Engineer: What surface does the binder cover on this target, the transcriptional activator of a multidrug-efflux transporter from Paucilactobacillus wasatchensis? These are the starting sequences.

Target: MSDIEKFEAFKKQSIQSNEKKFGTEIKQLYDQDIVKQANQRWQEMTQEEYRKMQSLEQELFMSLKGLLNEPTVPSAKAEQVFHLHQAWLTNAWGTYNPQAHLGLVEMYVNDDRFTKYYDDRVSPGATLLLNKVIHYYIK

Binder: MNDFFSIAEEIEYILLANLYFLIFQKLIEKKINSEEALEYLRILINPKISKKYSEKEREEIREKLFKILRE

Co-folded model of the target and the binder:
Amino acid sequence: MSDIEKFEAFKKQSIQSNEKKFGTEIKQLYDQDIVKQANQRWQEMTQEEYRKMQSLEQELFMSLKGLLNEPTVPSAKAEQVFHLHQAWLTNAWGTYNPQAHLGLVEMYVNDDRFTKYYDDRVSPGATLLLNKVIHYYIK
Amino acid sequence: MNDFFSIAEEIEYILLANLYFLIFQKLIEKKINSEEALEYLRILINPKISKKYSEKEREEIREKLFKILRE
Repeated sequence: MSDIEKFEAFKKQSIQSNEKKFGTEIKQLYDQDIVKQANQRWQEMTQEEYRKMQSLEQELFMSLKGLLNEPTVPSAKAEQVFHLHQAWLTNAWGTYNPQAHLGLVEMYVNDDRFTKYYDDRVSPGATLLLNKVIHYYIK
Repeated sequence: MNDFFSIAEEIEYILLANLYFLIFQKLIEKKINSEEALEYLRILINPKISKKYSEKEREEIREKLFKILRE
């Protein structure tokens, strides 16, 4: 199986797994057309875009971990964290909307699944700090 | 990167993040009060807030959120 075929299979499996785990909750909260559109962006992601997303995420984690040592906002490191997260979203979506960025980071601190995602991969308190950074730089 | 984290968990959070980002983009495009929609989402998703509401109250909030998202 080629790398392209493996990546396409991986993306399809990811949607199926997500629907098994979260499908009832998602169906209760949202119009299914909205869910299909969100999943379509994932399905359309190229392997190059996925690798770039992973690279930006690793830089974000490292920068955010460094900021946690001295969590001053604003600061040069806080601004770097903001730009890395902005770049991650722009790469994932092909566009950028600052108000949607604010809405997303509000869900990061209100949905325990996101809070654990960042805190487990960086350090405790990382998600709250990321939220604070994004809110500062989008005014 | 820590090898304890599964790729499956990473992707589940990416898909959920995509969903939330699209929702907020649509709310902004429709010029709907995003603060009100965000409060409804907080009530439905954050367990510390959600437990202050009955199941019937949460169901009513879900219907309000659906109206906002569709308009």

Analyst: It covers a mostly helical surface, where aromatic and aliphatic side chains lie among charged ones. The binder's first helix makes most of the contacts. All structures and binding effects here are computed, not measured.

Engineer: Binder F21 rests on target L89, W93 and A100, and binder N46 hydrogen-bonds to target N110. Is the F21K/N46Y variant predicted to bind worse?

Analyst: Yes, far worse, and no reliable complex emerges. Putting a charge among hydrophobic residues is a plausible cause, though the tyrosine may contribute. The starting design stays.

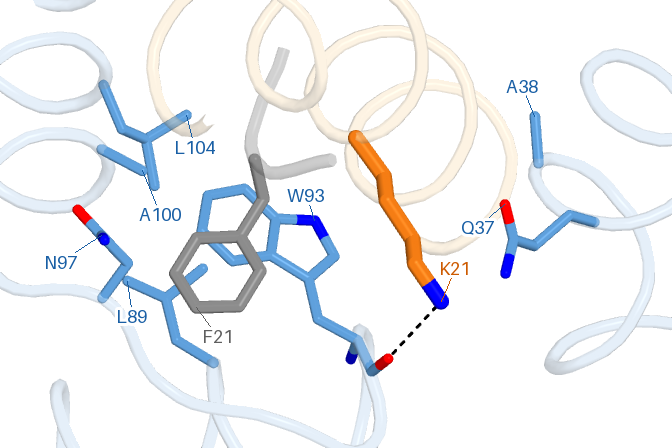
F21K near target L89, W93 and A100, with the old side chain gray, the new one orange and target residues blue. Here and below, any dashes link polar atoms that lie close in one sampled model; a bond that most other predictions lack is treated as absent in the text.

Engineer: Binder E12 touches target F22 and pairs with K21, while binder L16 lies against target R113 and F114. What happens to predicted binding with E12Y/L16R?

Analyst: It rises greatly, making this the best design so far. Y12 contacts target F22 and I26 and hydrogen-bonds to E25 and R113. R16 hydrogen-bonds to target Y30 and forms a salt bridge with D111. Both combine a packing surface with a polar tip, which probably suits this mixed patch.

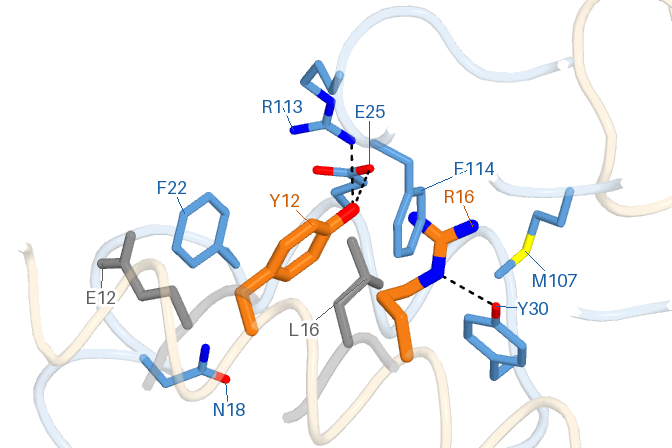
E12Y/L16R beside target F22, E25, Y30 and R113.

Engineer: Binder F4 and F5 now have no lasting contacts, and binder E10 sits near the like charge of target E57. Is the binder improved by F4A/F5M/E10D?

Analyst: It appears not; the prediction is about level, so we drop these replacements. A4 stays free, M5 touches target K21, and D10 bonds to target Y117 and R121. New contacts need not bring a net gain.

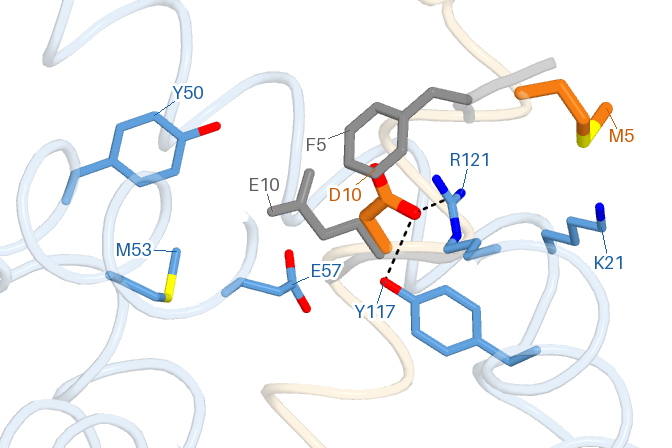
F5M/E10D with target K21, Y117 and R121.

Engineer: Binder E9 forms a salt bridge with target R121, and binder I23 touches target Y30 and I34. Is E9D/I23S expected to bind worse?

Analyst: No, better, and both replacements carry forward. D9 pairs with target K21, S23 only grazes the isoleucine's former partners, and binder F5 settles on target Y117 and R121. That rearrangement may outweigh the lost packing.

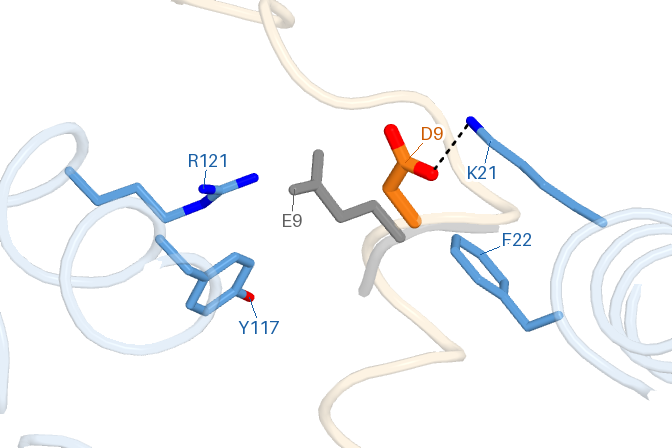
E9D with target K21 and R121.

Engineer: Binder I11 touches target S14, I15 and W42; binder I14 touches target W42 and M53; binder I45 touches target Y30 and M107. What happens to modelled binding with I11M/I14R/I45L?

Analyst: It goes up, giving a new best design so far. M11 adds target N18, and L45 lies on target L29 and Y30. R14 keeps the old partners and reaches target W88 and W93, with a hydrogen bond to Y50 and a salt bridge to E57. Arginine seems well matched to aromatics beside an acid, but the gain belongs to the replacements together.

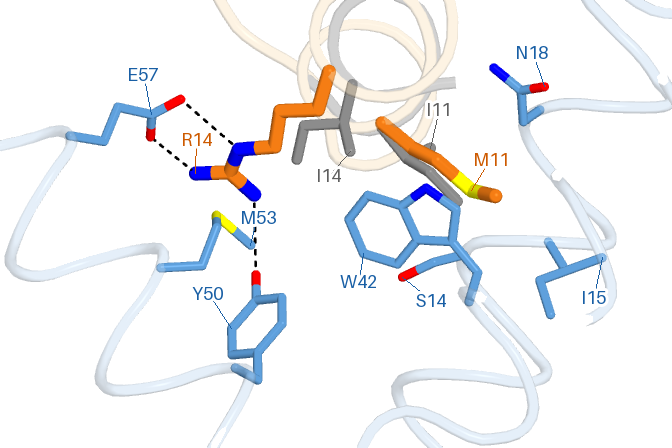
I11M/I14R among target S14, W42, Y50 and E57.

Engineer: Binder N18 touches target W93, and binder F21 now nestles among target L89, Y96, N97, A100, H101 and L104. Does N18F/F21M improve the binder?

Analyst: Apparently not; predicted binding holds steady, and neither replacement is kept. F18 spreads onto target A38, R41 and T95, while M21 retains target L89, Y96 and A100. Methionine may preserve the hydrophobic character that lysine lacks.

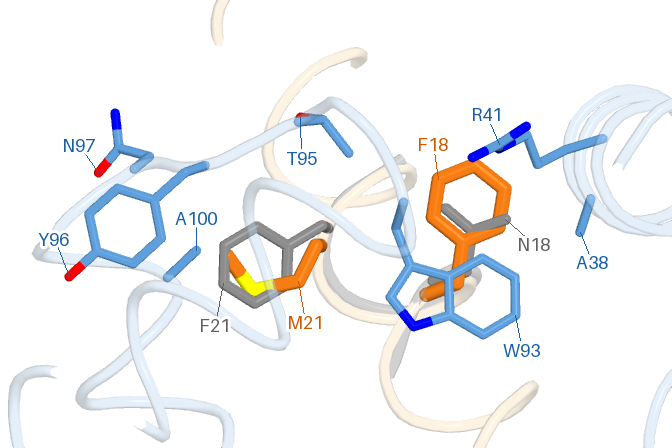
N18F/F21M near target A38, R41, W93 and A100.

Engineer: Binder L15 touches target A38, and binder S34 touches target Q99. Is the L15K/S34P variant predicted to bind worse?

Analyst: No, about equally, so the design stays as it is. K15 hydrogen-bonds to target N18 and N39, perhaps compensating for the lost hydrophobic contact. P34 still meets target Q99.

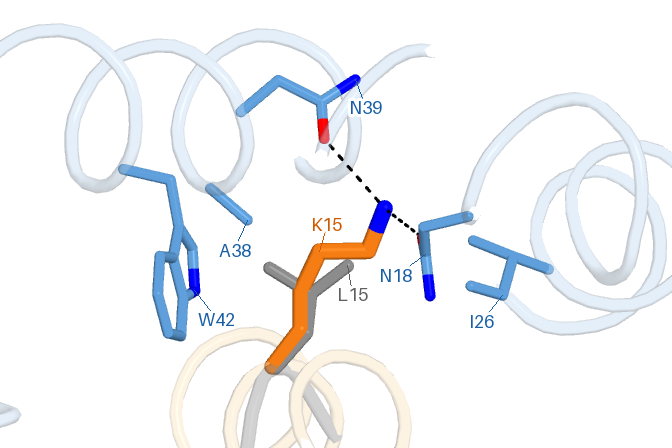
L15K beside target N18, A38 and N39.

Engineer: Binder F4 is free, binder E10 pairs with target R121, and binder R16 hydrogen-bonds to target Y30 while lying against it and F114. What happens to binding with F4L/E10Q/R16Q?

Analyst: It is predicted to fall, so we discard the variant. L4 remains free, and Q10 loses the salt bridge. Q16 keeps the hydrogen bond but no longer packs against target Y30. Either loss could matter.

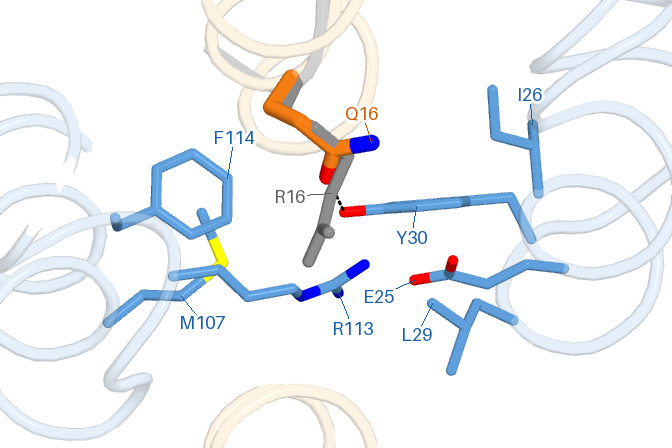
R16Q near target Y30, R113 and F114.

Engineer: Binder Y13 lies on target R113, F114 and Y117, hydrogen-bonding to the R113 backbone. Binder N46 touches target N110 and bonds to the M107 backbone. Is the binder improved by Y13R/N46H?

Analyst: It appears not; predicted binding worsens sharply, and we keep the previous design. R13 turns toward target E57, near the like charge of R121, and H46 touches target E106 and M107. Both backbone hydrogen bonds disappear, and binder F5 loses its contacts. The new salt bridge to target E57 seemingly cannot repay that.

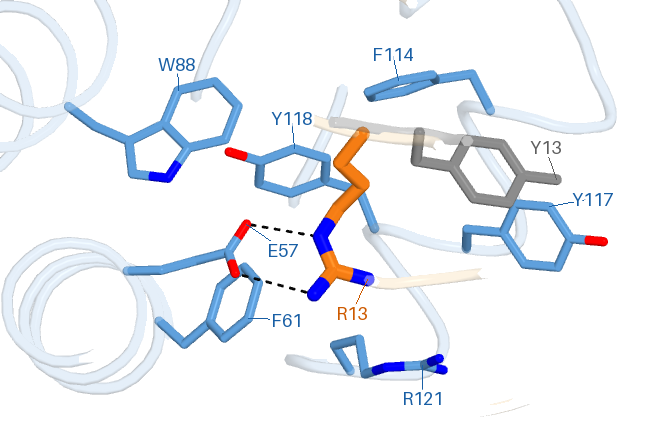
Y13R with target E57, F114, Y117 and R121.

Engineer: Binder N18 touches target W93, and binder Y20 lies on target A100, G103 and L104. Is N18I/Y20F expected to bind worse?

Analyst: No, about the same, and it is not adopted. I18 shifts to target A38 and R41. F20 keeps the tyrosine's partners, suggesting the ring matters more than the hydroxyl here.

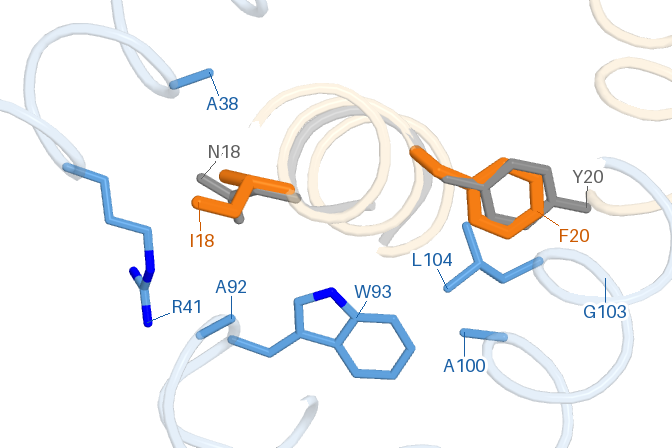
N18I/Y20F near target A38, R41, A100 and L104.

Engineer: Binder A8 meets target S17 and N18. Binder Y12 touches target F22 and I26 and bonds to E25 and R113. Binder L19 sits among target Y30, I34, V35 and A38. What happens with A8T/Y12W/L19Y?

Analyst: Predicted binding drops steeply, so none is kept. T8 loses contact, and W12 lacks the tyrosine's hydrogen bonds. Y19 reaches target N18 and N39 but leaves I34. The larger rings may fit these sites poorly.

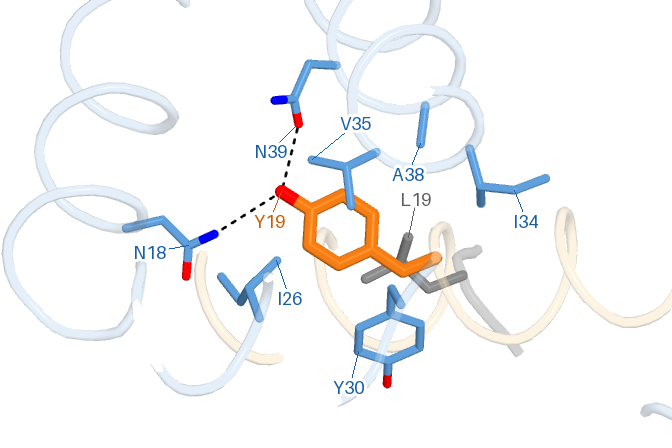
L19Y among target N18, Y30, I34 and N39.

Engineer: Binder M11 touches target S14, I15, N18 and W42, and binder Y12 has those hydrogen bonds to target E25 and R113. Does M11I/Y12F improve the binder?

Analyst: It appears not; the prediction is far worse, with no dependable placement, and the variant is dropped. Isoleucine serves at position 11 in earlier designs, so suspicion falls on the missing hydroxyl at 12, although that replacement is not isolated.

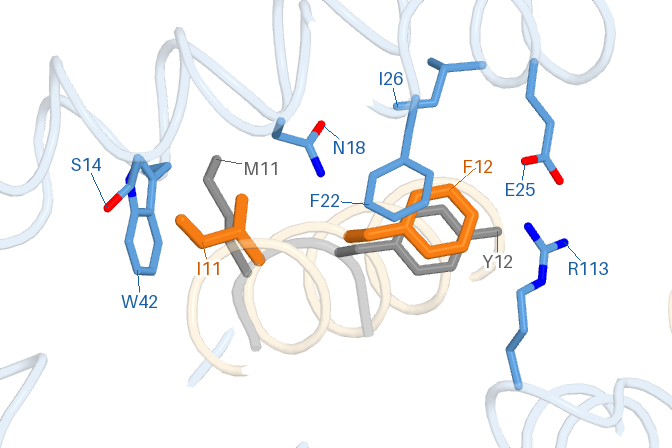
M11I/Y12F with target S14, E25, W42 and R113.

Engineer: Binder N18 touches target W93, and binder R70 forms a salt bridge with target D31. Is N18R/R70E predicted to bind worse?

Analyst: Yes, much worse, without a credible bound arrangement, so it goes no further. E70 would face another acid, and R18 would bring positive charge near target R41. Either repulsion could be responsible.

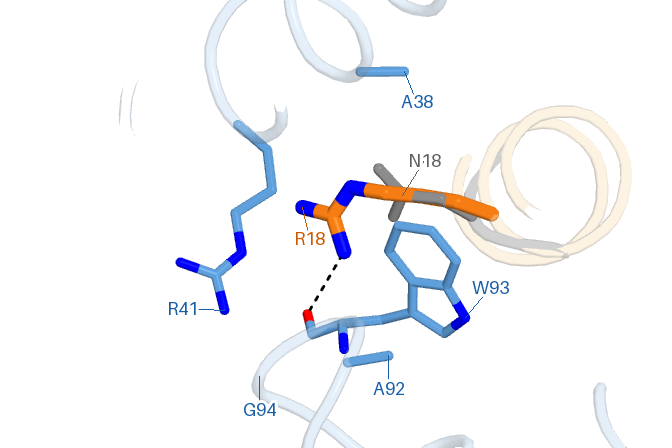
N18R near target A38, R41 and W93.

Engineer: Binder M11 lies against target S14, I15, N18 and W42, binder N18 against target W93, and binder L69 against target D31 and I34. What happens to binding with M11L/N18I/L69I?

Analyst: It likely stays put in the prediction, and the design is unchanged. L11 and I69 keep the same partners, while I18 touches target A38 and A92. These sites seem to accept similarly sized hydrophobic residues.

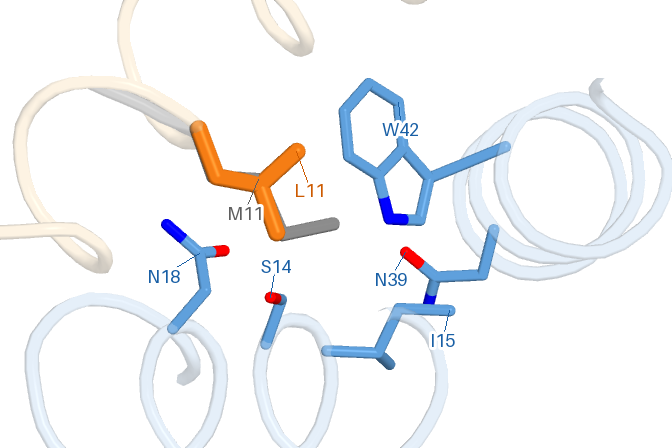
M11L among target S14, I15, N18 and W42.

Engineer: Binder F4 is free, binder N18 touches target W93, and binder L19 contacts target Y30, I34, V35 and A38. Is the binder improved by F4L/N18G/L19A?

Analyst: It appears not; modelled binding is far weaker, so we leave it. L4 finds target Q13, but G18 hardly reaches target W93, A19 retains only target Y30, and binder F5 comes away. Lost packing is a likely cost, and glycine may also loosen the helix.

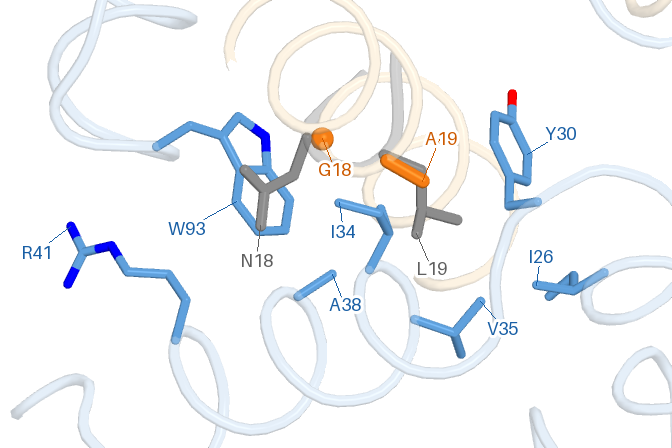
N18G/L19A near target Y30, I34, A38 and W93.

Engineer: Binder R16 contacts target Y30 and F114, and binder A17 sits against target W88 and L104. Is R16Y/A17K expected to bind worse?

Analyst: Yes, far worse; the binder finds no convincing position, and the variant is set aside. Lysine may be too long and too charged for the alanine's hydrophobic niche, and tyrosine may not substitute for the flexible arginine.

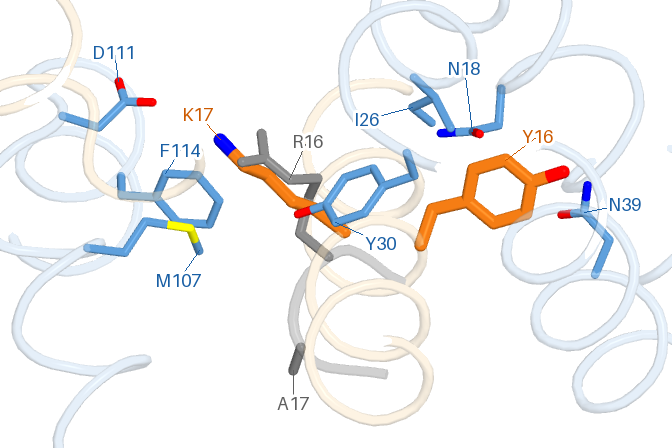
R16Y/A17K laid onto the earlier design's pose, near target Y30, M107 and F114.

Engineer: Binder A8 meets target S17 and N18, binder M11 touches target S14, I15, N18 and W42, and binder N46 contacts target M107 and N110. What happens to predicted binding with A8T/M11T/N46M?

Analyst: It stays about level, so nothing carries forward. T8 touches target S17, K21 and F22, T11 gives up target I15, and M46 adds target E106 but loses the backbone hydrogen bond. That bond therefore seems dispensable. The tolerance of T8 also points toward W12 or Y19 in the earlier A8T/Y12W/L19Y loss.

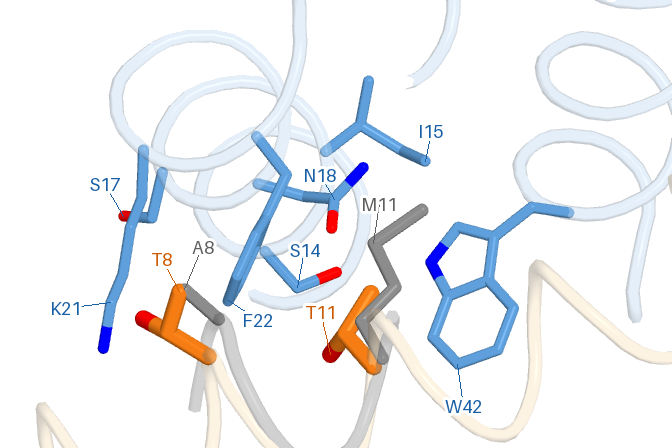
A8T/M11T with target S14, S17, K21 and W42.

Engineer: Binder A8 sits by target S17 and N18, and binder Y12 bonds to target E25 and R113. Binder K48 makes a backbone hydrogen bond with target N110 and pairs with D112. Does A8Y/Y12R/K48H improve the binder?

Analyst: It appears not; the prediction is far worse and gives no trustworthy complex, so we reject it. Y8 may crowd the target helix, R12 may repel target R113, and H48 would probably weaken the charge pairing.

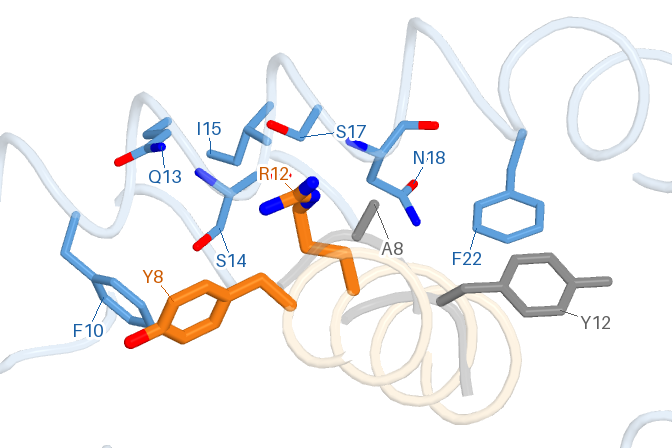
A8Y/Y12R laid onto the earlier design's pose, near target S17, N18 and F22.

Engineer: Binder A8 contacts target S17 and N18, and binder R16 lies on target Y30 and F114, hydrogen-bonding to Y30. Is A8G/R16T predicted to bind worse?

Analyst: Yes, worse, and it is not kept. G8 loses contact, while T16 touches target M107 and F114 but misses Y30. Binder Y12 also packs less against target E25 and R113. The shorter side chains probably leave the helix less well seated.

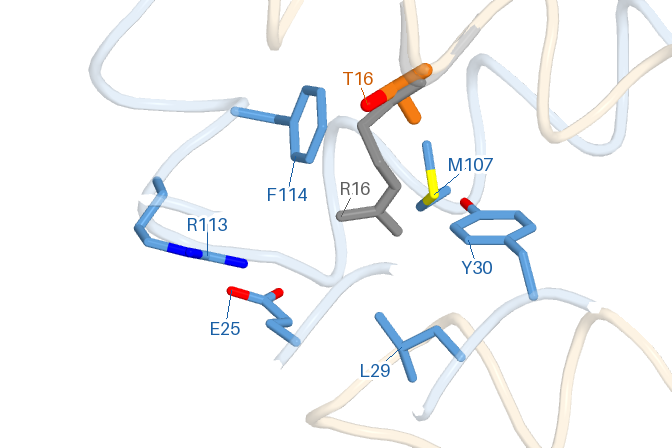
R16T near target Y30, M107 and F114.

Engineer: Which design is best overall, and what does this target want from a binder?

Analyst: The best carries E9D/I11M/E12Y/I14R/L16R/I23S/I45L. It is predicted to bind far better than the start, with a confidently modelled interface.

Its sequence is: MNDFFSIADEMYYRLRANLYFLSFQKLIEKKINSEEALEYLRILLNPKISKKYSEKEREEIREKLFKILRE

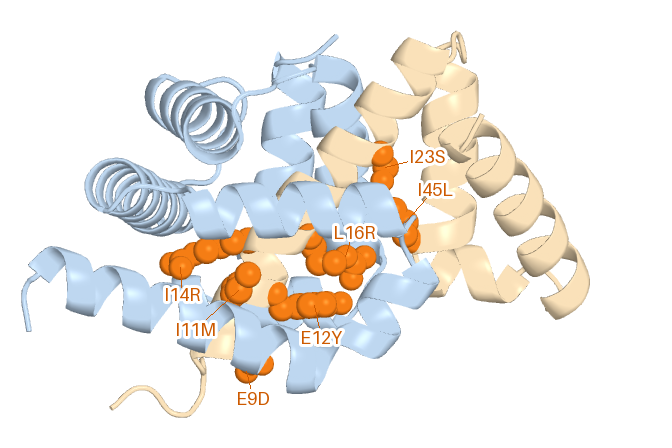
The whole final complex, target pale blue and binder pale orange, with side chains that differ from the start as orange spheres.

The predictions favor a first helix whose side chains both pack and make polar bonds. Binder Y12 reaches target E25 and R113, binder Y13 lies along target F114 and Y117, binder R14 spans the target's tryptophans to E57, and binder R16 meets target Y30. They also favor a small residue at binder position 17, leucine at 19, a ring at 20 and a hydrophobic residue at 21. Around the edge, binder D9, E10, K48 and R70 supply complementary charges.

Binder positions 11 and 15 are more forgiving, and 18 accepts isoleucine or phenylalanine. Since the replacements come in groups, individual blame is uncertain. Still, the predictions argue against replacing binder Y12, Y13 or R16, putting lysine at 17 or 21, shrinking L19, placing a large ring at 8, introducing glycine into the first helix, or reversing the charge that faces target D31.